User: The target is a BolA-like protein from Trichuris: MTEVEVVRRKINDCLKPAFLEVIDQSDGCCGLKLKVTVVSELFKGKKLVDCHHMIYDALKDEMPSIHALSIISKTPEQWEKMSTAAT
The starting nanobody, numbered sequentially along the chain, is: QVQLVESGGGSVQPGESLRLSCQASGRGISIPDAAWYRQAPGKQRELVARIDSYGGTEYGDSAWGRFTISRDNTRNTVYLQMTSLNVEDTAVYYCNGIVLEPGEEAIYERYWGRGTQVTVSS

Model: Every structure and binding outcome here comes from computation, not from experiment.

User: Do A106S and E109D together favour or disfavour binding to the target?

Model: They strongly disfavour predicted binding. In the binder's CDR3, Ala106 rests against the target's His52 and makes a backbone hydrogen bond with Ile71, while Glu109 touches the target's Ala68. The variant has no reliable modelled pose. Serine adds polarity and aspartate shortens a side chain, but their effects cannot be separated.

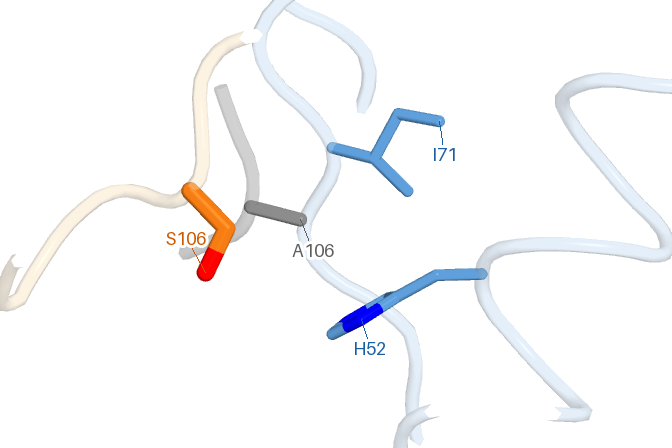
A106S overlaid on the parent pose near target His52 and Ile71, with the old side chain gray, the new one orange and target residues blue. Here and below, any dashes link polar atoms that lie close in one sampled model; a bond that most other predictions lack is treated as absent in the text.

User: Is Y108N an upgrade?

Model: No, it is a large predicted downgrade. Tyr108 in CDR3 lies against the target's Tyr56 and Ile71, and its backbone pairs with Leu69. With asparagine, no convincing complex emerges, probably because a small amide cannot replace the ring's broad packing surface.

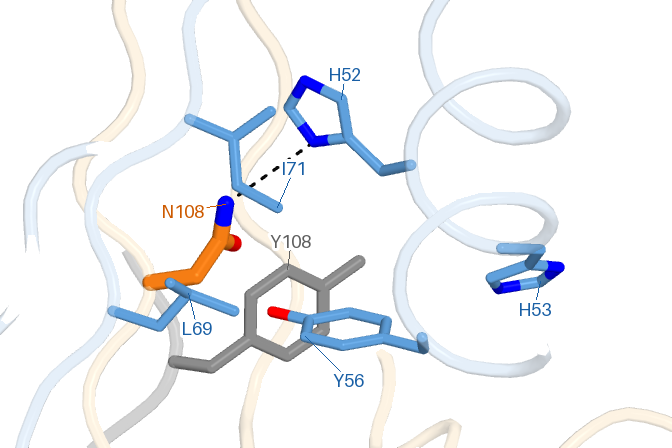
Y108N with target His52, His53, Tyr56, Leu69 and Ile71.

User: Does E105Y retain, exceed or fall short of the parent sequence's binding?

Model: It falls far short in the prediction. Glu105 in CDR3 forms a salt bridge with the target's Lys35, hydrogen-bonds to Ser70 and packs against Ser70 and Ile72. Tyrosine leaves the pose uncertain. It removes the charge pairing, and its bulk may also fit poorly on these strands.

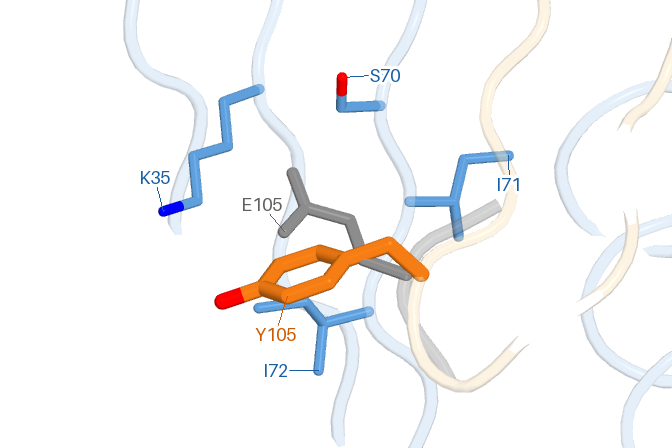
E105Y with target Lys35, Ser70, Ile71 and Ile72.

User: What do Y54E and Y108D do to affinity?

Model: They lower predicted affinity sharply. Tyr54 in CDR2 touches and hydrogen-bonds to the target's Asp57, so glutamate could bring like charges together. Aspartate at binder position 108 replaces a packed ring with a small charged group. Either could hurt, and there is no dependable pose to tell them apart.

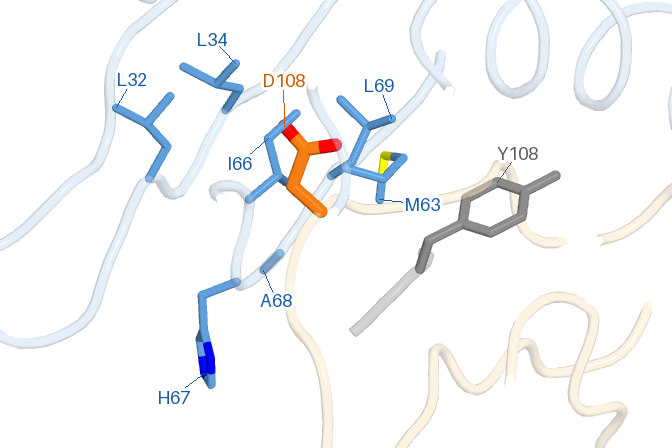
Y108D overlaid on the parent pose, with target residues including Met63, Ile66, His67 and Leu69.

User: Comment on whether D33N with G103S favours binding.

Model: The pair heavily disfavours binding in the model. Asp33 in CDR1 packs and hydrogen-bonds with the target's Tyr56, and Gly103 in CDR3 grazes the target's Leu48 and His52. The variant cannot be placed with confidence. Losing the charge or restricting a flexible glycine might be responsible.

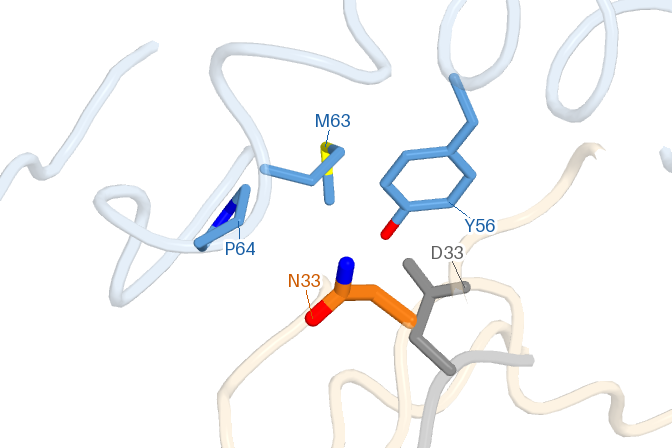
D33N with target Tyr56, Met63 and Pro64.

User: Is Y108L an upgrade?

Model: No, a steep computed downgrade. Leucine only brushes the target's Leu69 and Ile71, and the pose moves. The binder also loses Pro32's contact with Tyr56, Ile98's contact with Met63 and Glu104's salt bridge with Lys74. Hydrophobicity alone seems insufficient here, which suggests that the flat ring matters.

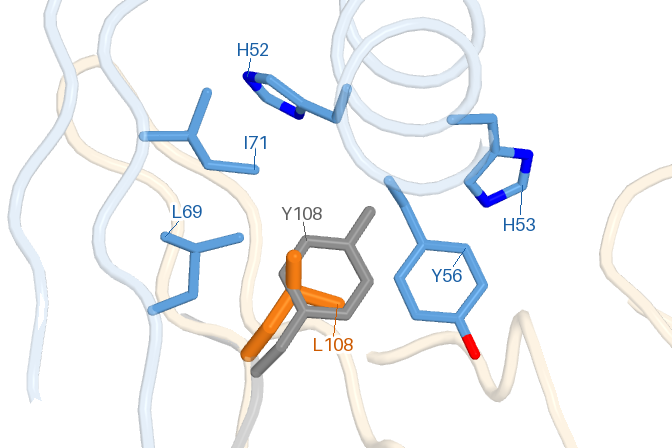
Y108L with target His52, His53, Tyr56, Leu69 and Ile71.

User: Does Y54N with E109R retain, exceed or fall short of the parent's binding?

Model: It exceeds it in the prediction, and both substitutions enter the parent sequence. Asn54 gives up the tyrosine's contacts with the target's Asp57 and finds no lasting replacement. Arg109 touches the target's Ala68, as glutamate did, and the binder's Glu105 loses its hydrogen bond to Ser70. These contacts do not explain the gain, and neither substitution can be credited alone.

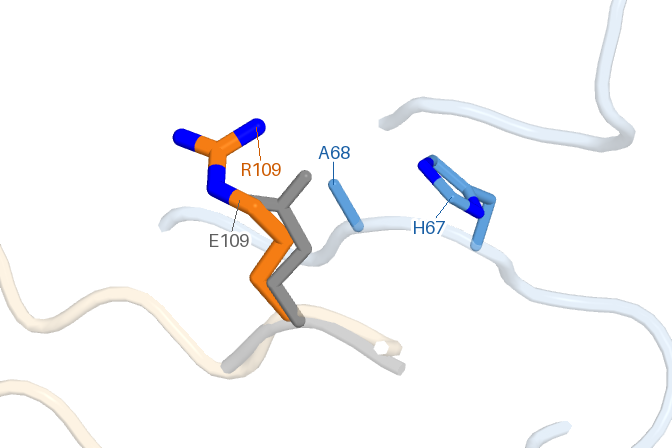
E109R with target His67 and Ala68.

User: What do P32E and L100F do to affinity?

Model: They raise predicted affinity, and both are carried forward. Glu32 in CDR1 keeps proline's packing against the target's Tyr56. In CDR3, Leu100 hardly reached the target's His53, whereas Phe100 covers Val49, His52 and His53. The binder's Tyr108 also gains a hydrogen bond to His53. Better coverage of this helix is a plausible reason, though Glu32 may contribute too.

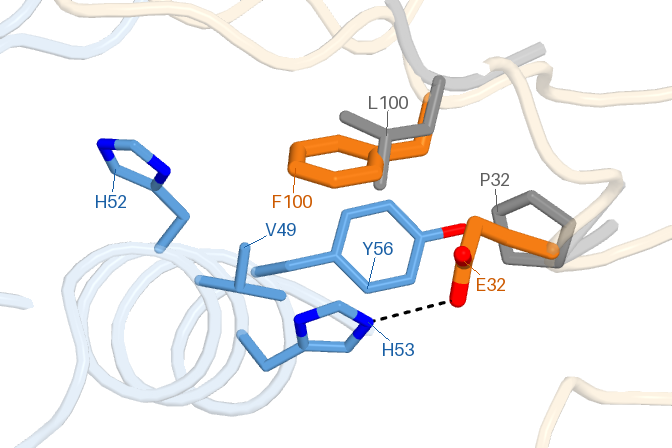
L100F and P32E with target Val49, His52, His53 and Tyr56.

User: Do E104M and Y108Q favour or disfavour binding?

Model: They greatly disfavour predicted binding, and no trustworthy pose remains. Methionine cannot form the salt bridge that Glu104 in CDR3 makes with the target's Lys74. Glutamine removes a ring that now sits against the target's His52, Tyr56 and Ile71. That fits the earlier results at position 108, but the lost charge could matter as well.

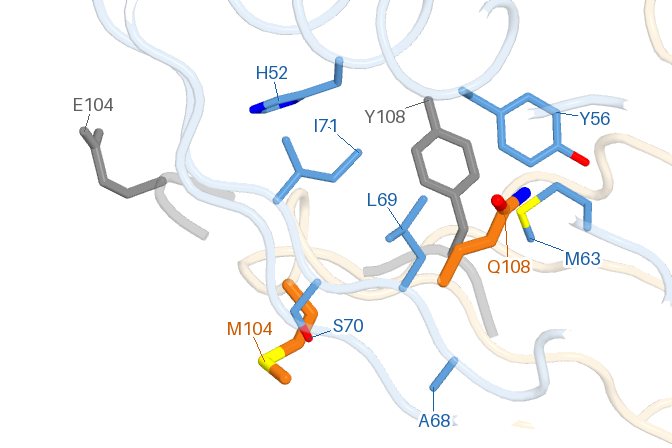
Y108Q and E104M overlaid on the parent pose, with target residues including His52, Tyr56, Leu69 and Ile71.

User: Is P102Y with A106G an upgrade?

Model: No, a major downgrade in the model. Tyr102 reaches the target's Val49, where the CDR3 proline had no stable contact. Gly106 keeps the backbone bond to the target's Ile71 but loses alanine's packing on His52. The binder's Glu32, Phe100 and Glu104 also lose contacts with Tyr56, His53 and Lys74, respectively. Both substitutions could loosen the loop, which may outweigh the new contact.

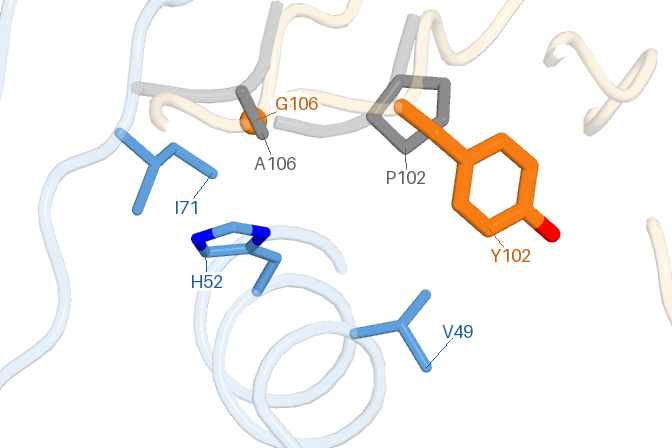
A106G and P102Y with target Val49, His52 and Ile71.

User: How does F100W compare with the parent sequence?

Model: Its predicted binding falls far short. Tryptophan still touches the target's Val49 and adds a hydrogen bond to His52, but gives up phenylalanine's packing against both His52 and His53. The binder's Tyr108 loses its bond to His53 too. The larger ring system apparently fits this helix face less well.

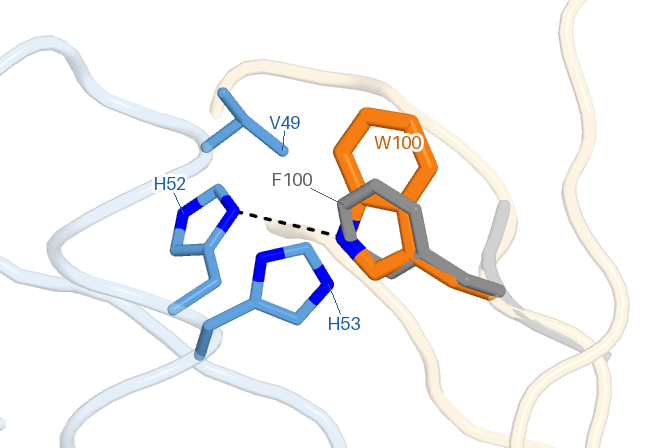
F100W with target Val49, His52 and His53.

User: What do E32S and G103L do to affinity?

Model: They lower modelled affinity substantially. Ser32 still meets the target's Tyr56, but Leu103 loses even glycine's faint contact with Leu48 and His52. Nearby, the binder's Phe100 leaves His53, Glu104 loses Lys74 and Glu105 comes off Ile72. Replacing the glycine may reshape CDR3, although an effect from serine cannot be excluded.

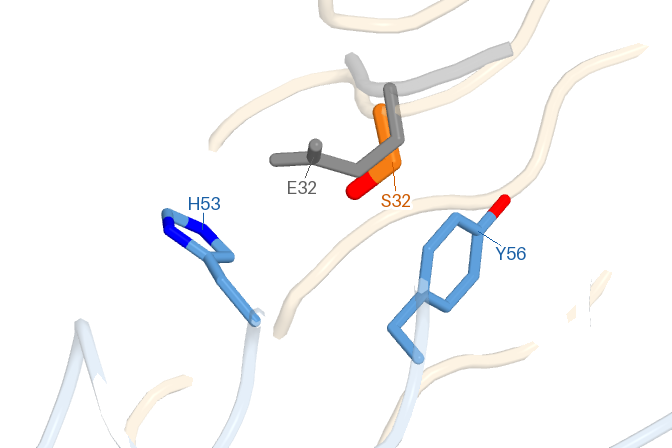
E32S with target His53 and Tyr56.

User: Comment on whether E32D with R110A favours binding.

Model: This design is predicted to disfavour binding strongly. The shorter Asp32 only skims the target's His53 and Tyr56, where glutamate packed against Tyr56. At CDR3 position 110, alanine keeps the packing and backbone bond with the target's His67, but loses arginine's hydrogen bonds to the backbone of Met63 and Ile66. Both side chains lose reach, and either loss may be costly.

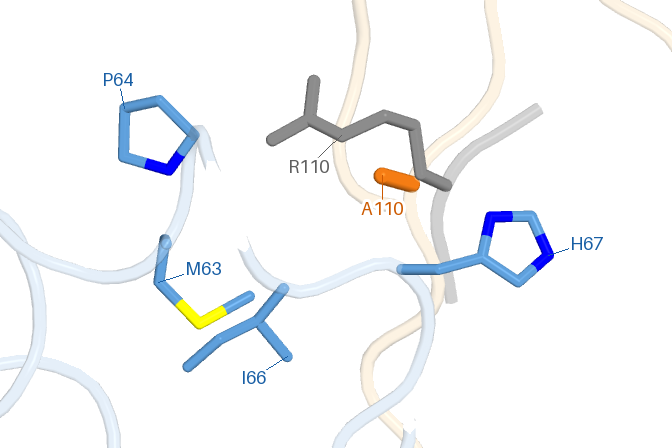
R110A with target Met63, Pro64, Ile66 and His67.

User: Is E105K an upgrade?

Model: No, it is a predicted downgrade. Lysine still packs against the target's Ile72 and also touches Lys35, but the salt bridge gives way to two neighbouring positive charges. Together with the tyrosine result, this suggests that the site prefers an acidic partner. Charge is probably not everything, since neutral tyrosine cost its parent more.

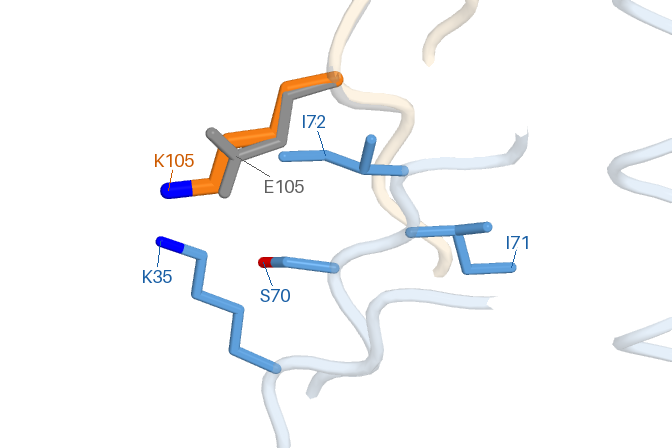
E105K with target Lys35, Ser70, Ile71 and Ile72.

User: Does R109Y with R110I retain, exceed or fall short of the parent's binding?

Model: It is computed to fall far short. Tyr109 packs against the target's Ala68, which arginine only grazes in the current parent. Ile110 packs against the target's Met63, Ile66 and His67 and keeps the backbone pairing, but cannot make arginine's side-chain hydrogen bonds. The binder's Glu105 regains its bond to Ser70, while Glu32 leaves Tyr56. Added packing seems not to compensate for the losses, though neither arginine is changed alone.

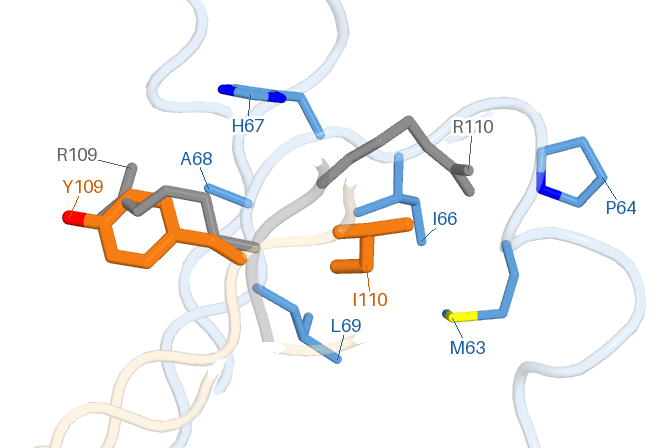
R110I and R109Y with target Met63, Pro64, Ile66, His67, Ala68 and Leu69.

User: What does A106D do to affinity?

Model: It lowers predicted affinity severely, leaving no credible pose. Alanine's methyl group sits against the target's His52, right beside the backbone bond to Ile71. A larger, charged group probably cannot fit there without losing favourable contact with water. The serine and glycine designs also agree with a preference for alanine, though each carried a second substitution.

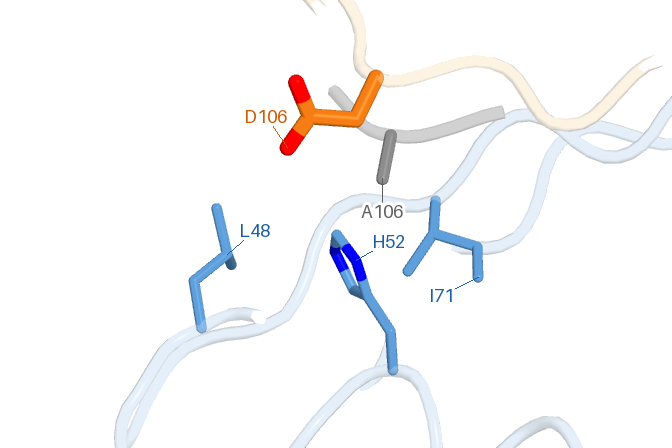
A106D with target Leu48, His52 and Ile71.

User: Do I98Q and G103A favour or disfavour binding?

Model: They disfavour predicted binding by a wide margin. Ile98 in CDR3 packs against the target's Tyr56 and Met63; glutamine keeps Met63 but trades the Tyr56 packing for a hydrogen bond. Ala103, like glycine, just brushes the target's Leu48 and His52. The binder's Tyr108 gains Met63 but loses His52 and its bond to His53, and Phe100 also loses His53. Either substitution might be displacing these rings.

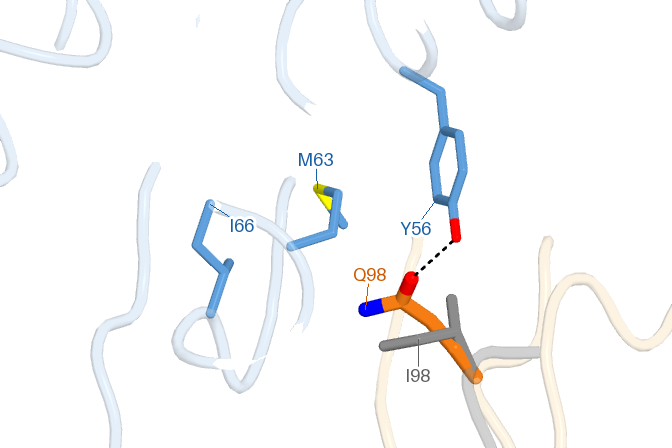
I98Q with target Tyr56, Met63 and Ile66.

User: Is Y108F an upgrade?

Model: Yes, a predicted upgrade, and it joins the parent sequence. Phenylalanine keeps the packing against the target's His52, Tyr56 and Ile71 and the backbone bond to Leu69. It loses the hydrogen bond to His53 but packs against that residue instead. Given the results with leucine and the polar residues, the ring appears to be what counts, while the hydroxyl is dispensable.

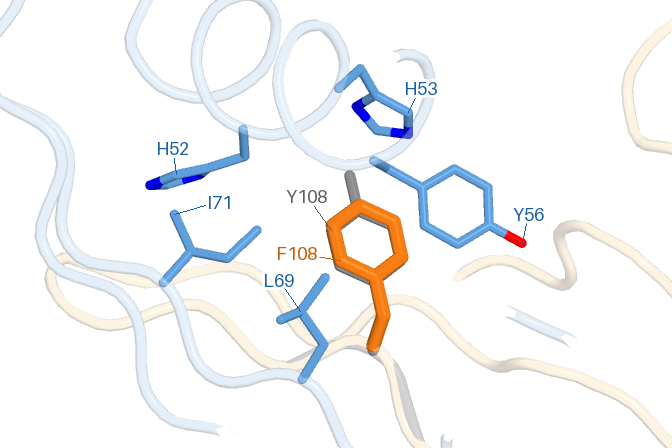
Y108F with target His52, His53, Tyr56, Leu69 and Ile71.

User: Which design is best overall, and what does this target want from a binder?

Model: The best carries P32E, Y54N, L100F, Y108F and E109R. It is predicted to bind far better than the start, with a confidently modelled interface: QVQLVESGGGSVQPGESLRLSCQASGRGISIEDAAWYRQAPGKQRELVARIDSNGGTEYGDSAWGRFTISRDNTRNTVYLQMTSLNVEDTAVYYCNGIVFEPGEEAIFRRYWGRGTQVTVSS

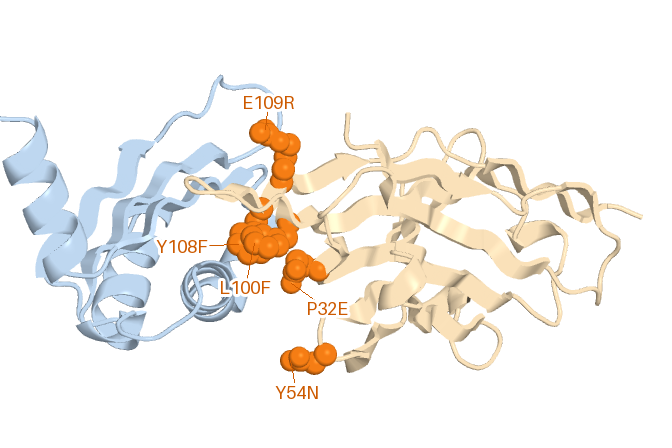
The whole final complex, with the target pale blue, the binder pale orange and side chains that differ from the start as orange spheres.

The predictions favour a CDR3 that pairs its backbone with the target, through binder positions 106, 108 and 110 meeting Ile71, Leu69 and His67. They favour phenylalanine at 108 and 100, covering the target's helix from Val49 to Tyr56, with a small alanine at 106 against His52. Around this core, the favoured design sets Glu105 against the target's Lys35.

Other features are supported only by paired substitutions. Binder Glu104 pairs with Lys74, Ile98 packs against Tyr56 and Met63, Arg110 bonds to the target's backbone, and position 103 stays glycine. In CDR1, Glu32 meets His53 and Tyr56, while Asp33 meets Tyr56 and Lys60.

The predictions argue against non-aromatic residues at binder position 108, tryptophan at 100, aspartate at 106, and lysine or tyrosine at 105. They also give little reason to accept a new hydrogen bond if it costs the aromatic packing on the target's helix.